Interviewer: The target is a Marinomonas phage tail assembly protein: MSKELLKEKEVALSDGRIVKVRKPKLRDIRIHFSEPNLEERQIAIVGTLAQMTVDELDALDYDDFILLKDTAESFLSSTGAVA

The starting antibody Fv, numbered sequentially along each chain, is: VH: QVQLQQSGPELVKPGVSVKISCKASGYTFTSSRIYWVKQRPGQGLEWIGWIRPGYGYTKYNEKFKGKATLTADTSSSTASMQLSSLTSEDSAVYFCARVGPSGDNYWGQGTSVTVSS VL: DIVLTQSPASLAVSLGQRATISCRASESDDDNYLSHFNWYQQKPGQPPKLLIYRTDELESGIPARFSGSGSRTDFTLTINPVEADDVATYYCQQHYGSRLTFGSGTKLEIK

Structure prediction before any mutation:
């Protein structure tokens, strides 16, 4: 496969949808800094990275939302650990 | 069938407040945000804000902070917008809309507010 | 905030021809990744009617002669062929995070 850094990951939701979650850039987070509610800010950040509106995210099963959130956070891991 | 039924037209004097209602039916009221949109005569659409019924969380376009107040009553499935300190600039048609996750987008019929002295 | 600029502000198109309406978002960042664009049709005295969502998805009940395309900051609504019923004002709309912005509008007339 490509030698380039992974810029997105695919997530299979429980309803069979495949959602692409993009590797975050500072802008993807900074555009939400004016949102004072931390939970709403997190939801909005996930939406930016998954290309989903907050209305689309609100309709997800909670486990599916957590899967998207965890995928977004996986780009921030400090190591590609070997189990 | 999803419906958003808005309250009737308002003719009011400057300086007072008005409350516009938007009664939802045909879906679970707390499952979707209600968006509010302003349209002055002969002009385009302006987003005012949205409310998430149940939790009551609101988001406003900065232009409308202090002008519009959004509320929702889950027992009656009714979203409301109060416009305060009305001026002629507030004369418009106001729409409520339900925006769903995959294009199921439903609009109220609009409520005309006319501010005249 | 994001400003959505539509062009043209108005156009006149002969029946049976193609109409093309453009919408541009004002973000200047090279990595400006914006959420999806929607397109609405509005006739006088009526609420807006959704035509296209998520840039290129046709809303249920909307004729296939309406189509959307674009990426990043440049988006297009195409009506082909134009019919008399298409006389209306058209708006693009974007979700940006939890915010919502409408374009300036494009009035379509039959010439």
């Amino acid at each position: 496969m490509s030698k380039e850094l992974l810029k997105e990951k695919e997530v299979a939701l429980s309803d069979g949808r495949i959602v692409k979650v993009r590797k975050p850039k500072l802008r993807d987070i900074r555009i939400h800094f004016s949102e004072p509610n931390l939970e709403e800010r997190q939801i909005a950040i996930v939406g930016t990275l998954a290309q989903m509106t907050v209305d689309e995210l609100d309709a997800l099963d909670y486990d599916d939302f957590i899967l998207l959130k965890d995928t977004a956070e996986s780009f921030l891991s400090s190591t590609g650990a070997v189990a | 069938q999803v419906q958003l039924q808005q309250s009737g037209p308002e003719l009011v004097k400057p300086g007072v407040s008005v409350k516009i209602s938007c009664k939802a039916s045909g879906y679970t009221f707390t499952s979707s945000r209600i968006y509010w949109v302003k349209q002055r005569p002969g002009q385009g659409l302006e987003w005012i804000g949205w409310i998430r019924p149940g939790y009551g969380y609101t988001k406003y376009n900065e232009k409308f902070k202090g002008k519009a107040t959004l509320t929702a009553d889950t027992s009656s499935s009714t979203a409301s917008m109060q416009l305060s300190s009305l001026t002629s600039e507030d004369s418009a048609v106001y729409f409520c809309a339900r925006v769903g996750p995959s294009g199921d987008n439903y609009w109220g019929q609009g409520t005309s507010v006319t501010v005249s002295s | 905030d994001i400003v959505l600029t539509q062009s043209p502000a108005s156009l006149a198109v002969s029946l049976g021809q193609r109409a093309t309406i453009s919408c541009r978002a004002s973000e200047s960042d090279d990595d400006n990744y914006l959420s999806h664009f929607n397109w609405y049709q509005q006739k006088p005295g009526q609420p807006p009617k959704l035509l296209i969502y998520r840039t290129d998805e046709l809303e249920s009940g909307i004729p296939a002669r309406f189509s959307g395309s674009g990426s990043r900051t440049d988006f297009t609504l195409t009506i082909n062929p134009v019919e008399a019923d298409d006389v209306a004002t058209y708006y693009c709309q974007q979700h940006y995070g939890s915010r919502l912005t409408f374009g300036s509008g494009t009035k379509l007339e039959i010439k």

What is the site like?

Designer: Largely helical and acidic. The heavy chain faces target Glu35, Glu40, Asp55 and Asp58, while the light chain reaches target Arg22, Gln51 and Glu56. Every structure and binding outcome here is computed rather than measured.

Interviewer: Would heavy Val99Arg with light Tyr96Leu make binding worse or better?

Designer: Worse, by prediction. The CDR-H3 arginine forms a salt bridge with target Asp55, but in CDR-L3 leucine loses tyrosine's packing on target Ile31. Heavy Pro101 also leaves target Glu56.

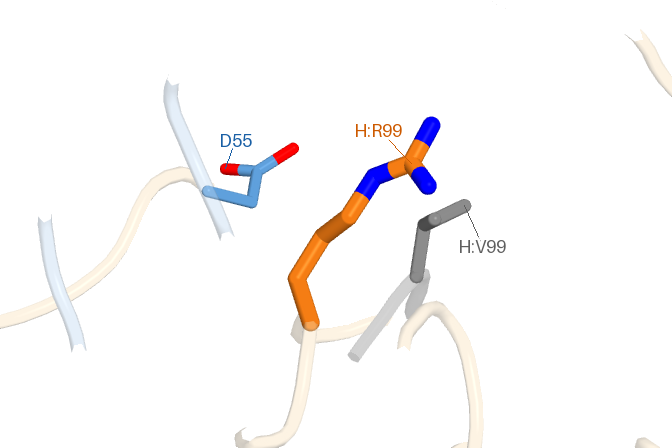
Heavy Val99Arg by target Asp55, with old side chains gray, new ones orange and target residues blue. Dashes in these pictures mark polar contacts in a single prediction; only those that persist from model to model count as bonds in the text.

Interviewer: Does light Arg54Ile with light His95Trp retain, exceed or fall short of the incumbent's binding?

Designer: It is predicted to fall far short, with no reliable pose. Isoleucine cannot reproduce the CDR-L2 arginine's bonds to target Glu56 and the Gln51 backbone, and tryptophan may crowd target Thr53, where histidine rests.

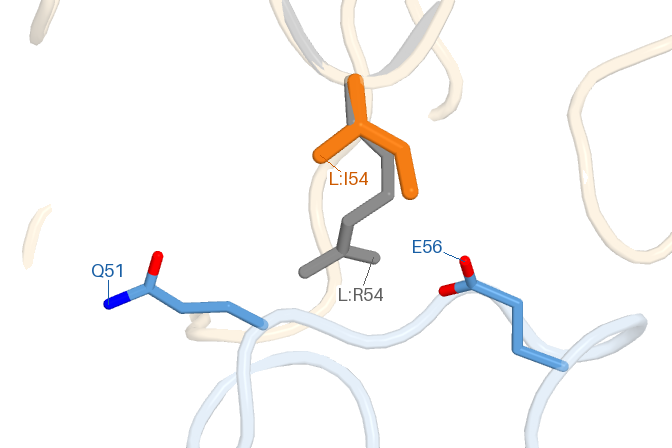
Light Arg54Ile by target Gln51 and Glu56.

Interviewer: Is heavy Tyr35Leu with heavy Tyr57Asn worth pursuing?

Designer: No, predicted binding is worse. Leucine in CDR-H1 forfeits the hydrogen bond and packing with target Asp55. Asparagine in CDR-H2 hydrogen-bonds to target Glu40, but loses tyrosine's bond to Glu35 and its packing across Glu35, Asn37 and Glu40.

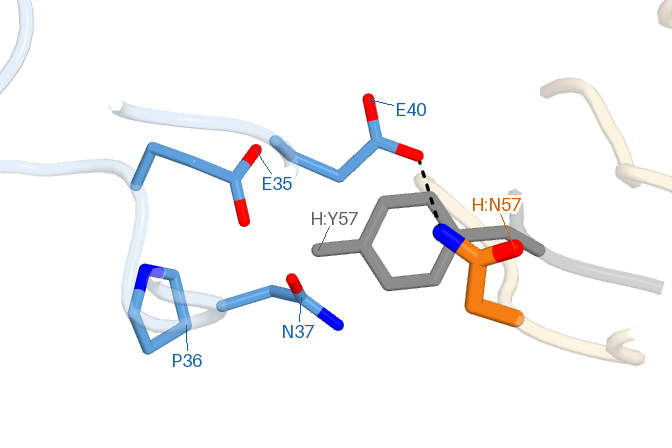
Heavy Tyr57Asn by target Glu35, Asn37 and Glu40.

Interviewer: Imagine heavy Tyr57Trp with light His36Tyr. How would affinity compare?

Designer: Much lower in the model, which finds no convincing placement. Both rings grow, and the CDR-L1 histidine's hydrogen bond to the target Gln51 backbone may leave little spare room.

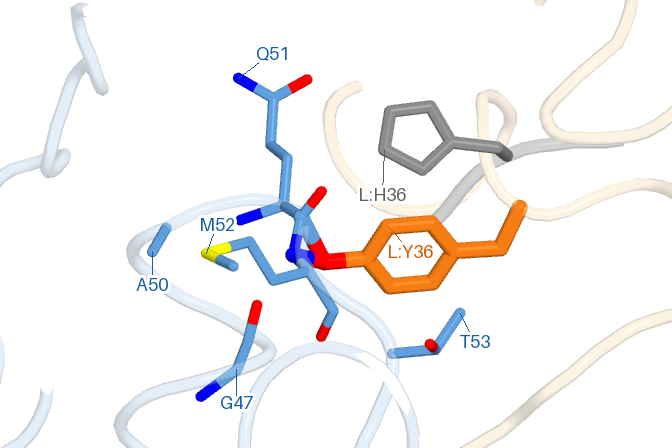
Light His36Tyr by target Gln51, Met52 and Thr53.

Interviewer: Would heavy Tyr57Phe with light Tyr33Ile raise or lower binding?

Designer: Most likely lower it sharply; the predicted pose is uncertain. Phenylalanine lacks the hydroxyl for target Glu35, and isoleucine replaces a CDR-L1 ring lying against target Arg22 and Gln51. Either could matter.

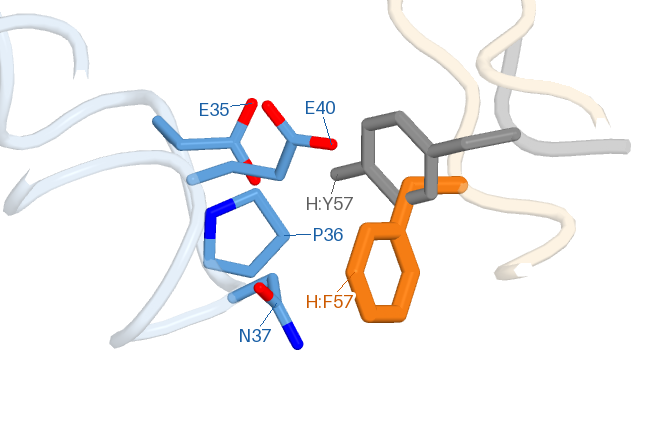
Heavy Tyr57Phe by target Glu35, Asn37 and Glu40.

Interviewer: Would heavy Pro101Asn with light Tyr33Leu help or hurt?

Designer: Neither, by prediction. Asparagine gives up target Ala59 but adds a hydrogen bond to Glu56, while leucine loses tyrosine's contacts. Light Tyr96 gains a bond to target Thr48 and light His36 loses one, so the changes may cancel. The incumbent stays.

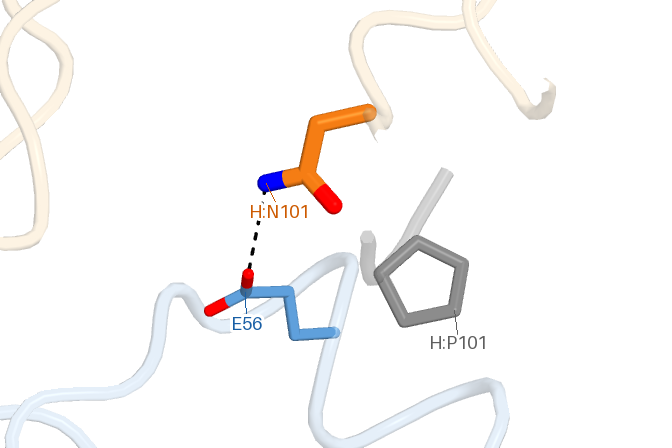
Heavy Pro101Asn by target Glu56.

Interviewer: How does heavy Tyr55Arg with light Asp29Val measure up to the incumbent?

Designer: Its predicted binding exceeds it, making this the new incumbent. In CDR-H2, arginine replaces a disengaged tyrosine and pairs with target Glu39, while the CDR-L1 valine lets go of target Arg27. The pose shifts: heavy Arg33 switches its salt bridge from target Asp55 to Glu40, and light Asp31 bonds to target Thr48. Neither mutation can claim sole credit.

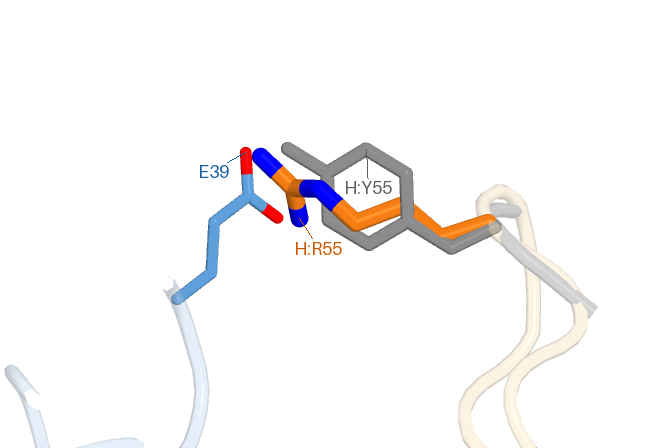
Heavy Tyr55Arg by target Glu39.

Interviewer: Is heavy Lys59Arg with heavy Gly100Phe promising?

Designer: No, it is expected to bind worse. Arginine keeps lysine's salt bridge with target Glu35, and phenylalanine adds packing on target Ala59. The contacts don't explain the decline, though losing glycine could strain CDR-H3.

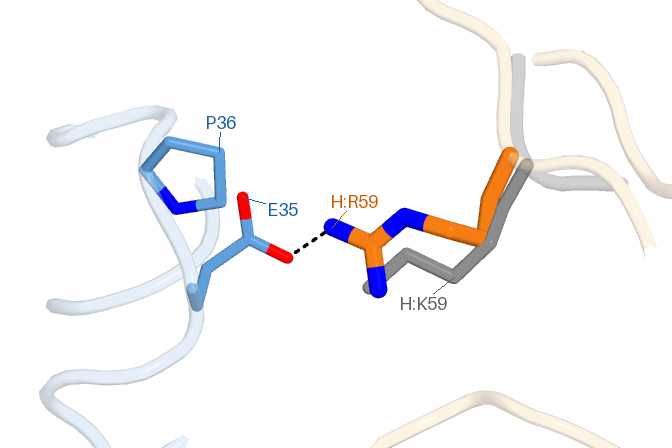
Heavy Lys59Arg by target Glu35 and Pro36.

Interviewer: Suppose the only differences are heavy Arg55Ser and heavy Val99Ile. What happens to affinity?

Designer: Predicted affinity is comparable, so the incumbent stands. Serine loses the bridge to target Glu39, and isoleucine, like valine, only grazes target Asp55. Light His95 gains a hydrogen bond to that aspartate, perhaps compensating. The Glu39 bridge looks dispensable here.

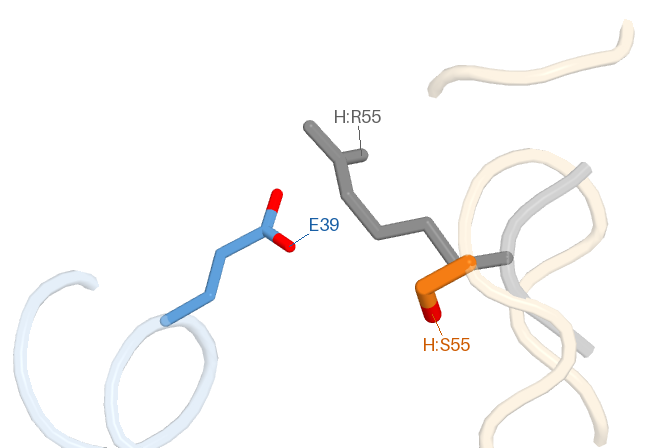
Heavy Arg55Ser by target Glu39.

Interviewer: Which way would heavy Arg52Gln with heavy Arg55His move binding?

Designer: Steeply down in the prediction, with no dependable pose. CDR-H2 loses two positive charges facing acids. Since position 55 tolerates serine, I suspect the loss of heavy Arg52, which bridges both target Glu40 and Asp58.

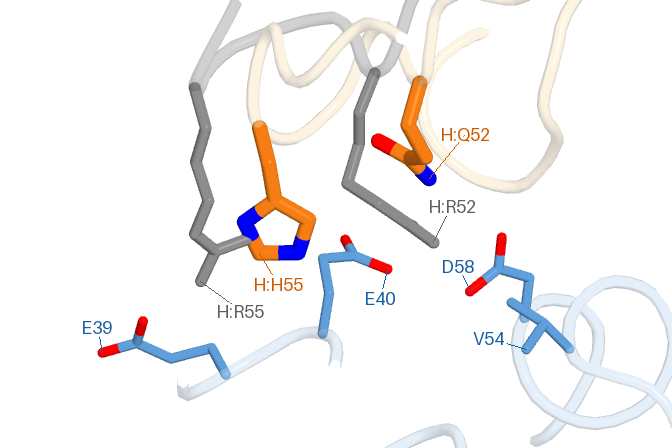
Heavy Arg52Gln and Arg55His by target Glu39, Glu40 and Asp58.

Interviewer: Would heavy Ser31Thr with heavy Tyr57Val be worse or better?

Designer: About the same computationally, leaving the incumbent in place. Threonine in CDR-H1 brushes target Asp58, as serine does. Valine drops target Glu35 but still packs on Asn37 and Glu40. The tyrosine is apparently replaceable, so the earlier losses may owe something to their partner mutations.

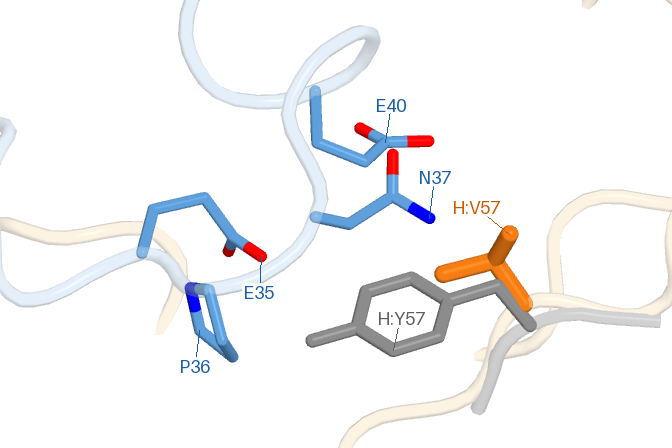
Heavy Tyr57Val by target Glu35, Asn37 and Glu40.

Interviewer: Does light Asn32Gly with light Leu34Val match, beat or trail the incumbent?

Designer: It beats it in predicted binding and takes over. Glycine surrenders asparagine's packing on target Arg27 and bond to Asp28, while valine keeps leucine's contact with target Gln51. Light Asp31 leaves target Thr48 and bonds to Arg27 through its own backbone. Smaller residues may let CDR-L1 settle more comfortably.

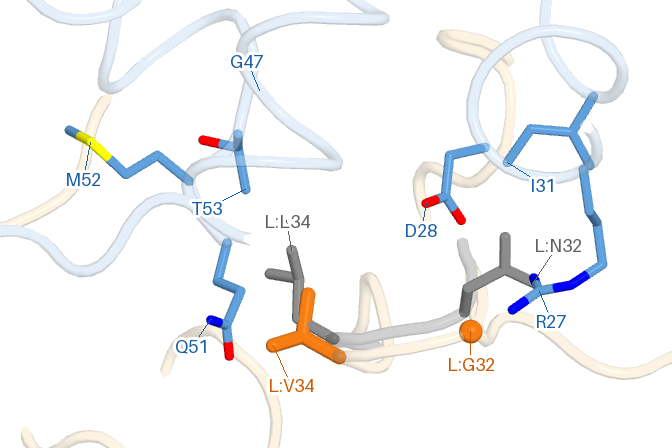
Light Asn32Gly and Leu34Val by target Arg27, Asp28 and Gln51.

Interviewer: Is heavy Ser32Gly with light Val34Ile worth taking forward?

Designer: Yes, it is predicted to bind better and becomes the incumbent. The CDR-H1 glycine, like serine, hardly meets target Asp58. Isoleucine, one carbon larger than valine, reaches target Met52 as well as Gln51. Packing also appears between heavy Pro101 and target Asp55, light His36 and target Thr53, and light framework Tyr53 and target Glu56, suggesting a snugger fit overall.

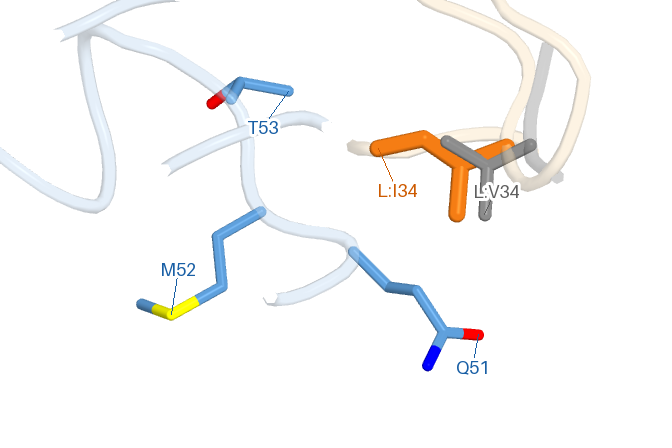
Light Val34Ile by target Gln51, Met52 and Thr53.

Interviewer: Picture heavy Pro101Ala with light Asp31Asn. Where does affinity land?

Designer: Far lower, as modelled. Alanine only skims target Asp55 and Glu56, where proline packs, and light Tyr53 loses Glu56 too. Asparagine keeps the backbone bond to target Arg27, but removes a negative charge near that arginine, which may also cost something.

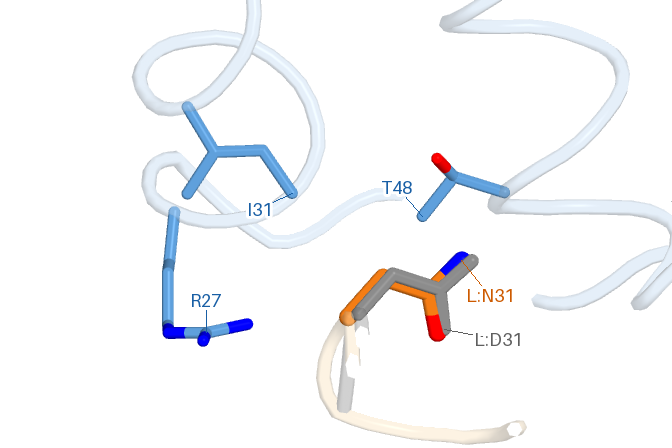
Light Asp31Asn by target Arg27, Ile31 and Thr48.

Interviewer: Should light Tyr33Asp with light His36Asn strengthen or weaken binding?

Designer: Weaken it greatly, the prediction says. In the incumbent, this tyrosine packs on target Arg22, Asp28, Thr48 and Gln51 and hydrogen-bonds to Asp28. Aspartate merely grazes Gln51, and asparagine loses histidine's packing on target Thr53. The pose shifts, plausibly because short side chains cannot cover the surface those rings do.

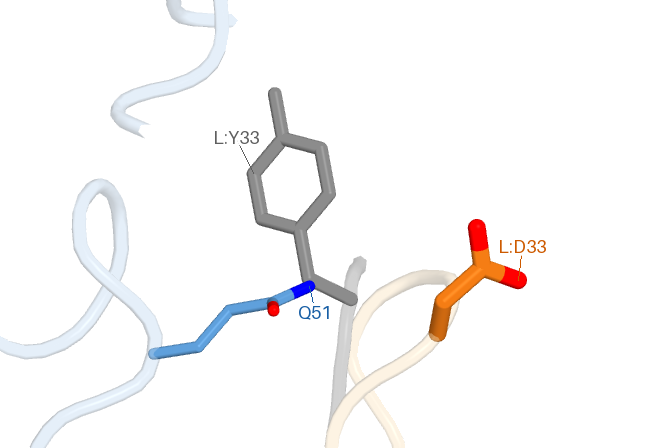
Light Tyr33Asp by target Gln51.

Interviewer: Would heavy Arg33Phe with light Arg54Asn harm or improve binding?

Designer: Harm it badly, by prediction, and no trustworthy pose emerges. Heavy Arg33 in CDR-H1 packs on target Val54, and light Arg54 pairs with target Glu56. Removing two positive charges probably suits this acidic surface poorly.

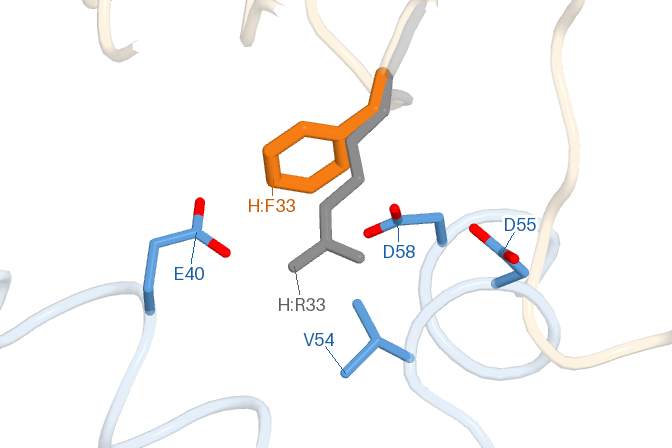
Heavy Arg33Phe by target Glu40, Val54, Asp55 and Asp58.

Interviewer: Does heavy Pro101Val with light Tyr33Phe retain, exceed or fall short of the incumbent's binding?

Designer: It falls short in the model. Valine keeps target Glu56 but loses Asp55. Phenylalanine preserves the ring's packing but, lacking a hydroxyl, cannot bond to target Asp28. Both losses may contribute.

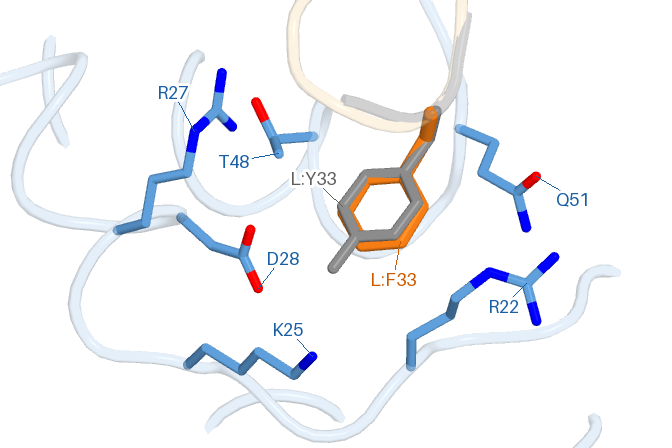
Light Tyr33Phe by target Arg22, Asp28, Thr48 and Gln51.

Interviewer: Which design is best overall?

Designer: The one carrying heavy Ser32Gly and Tyr55Arg with light Asp29Val, Asn32Gly and Leu34Ile. It is predicted to bind far better than the start, with a confidently modelled interface: VH: QVQLQQSGPELVKPGVSVKISCKASGYTFTSGRIYWVKQRPGQGLEWIGWIRPGRGYTKYNEKFKGKATLTADTSSSTASMQLSSLTSEDSAVYFCARVGPSGDNYWGQGTSVTVSS VL: DIVLTQSPASLAVSLGQRATISCRASESVDDGYISHFNWYQQKPGQPPKLLIYRTDELESGIPARFSGSGSRTDFTLTINPVEADDVATYYCQQHYGSRLTFGSGTKLEIK

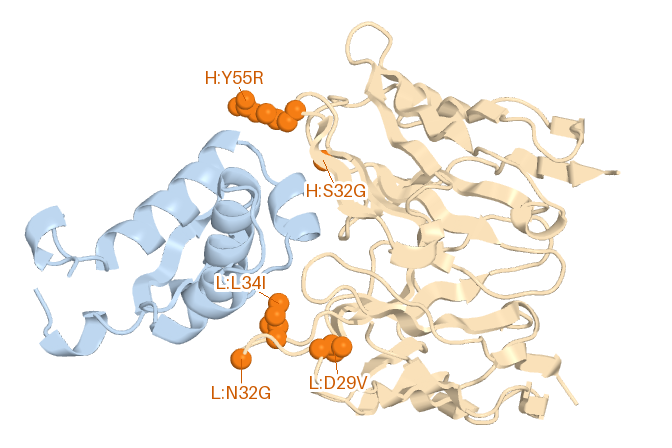
The final complex, with the target pale blue, the binder pale orange and changed side chains as orange spheres.

Interviewer: What does this target want from a binder?

Designer: The predictions favor positive charges facing its acids: heavy Arg52 at target Glu40 and Asp58, heavy Lys59 at target Glu35, and light Arg54 at target Glu56, with heavy Arg33 over target Val54. They favor heavy Tyr35 hydrogen-bonding to target Asp55 and heavy Pro101 packing on target Asp55 and Glu56. In CDR-L1 they favor Tyr33 with its hydroxyl, a small residue at 32 and isoleucine at 34, while light His36 and His95 rest on target Thr53. Heavy 55 and 57 appear more forgiving, accepting serine and valine respectively.

They disfavor stripping arginines in pairs, enlarging those histidines, adding bulk at heavy 99 or 100, and shrinking heavy Pro101 to alanine. Because the mutations come in pairs, each single-position preference remains an inference.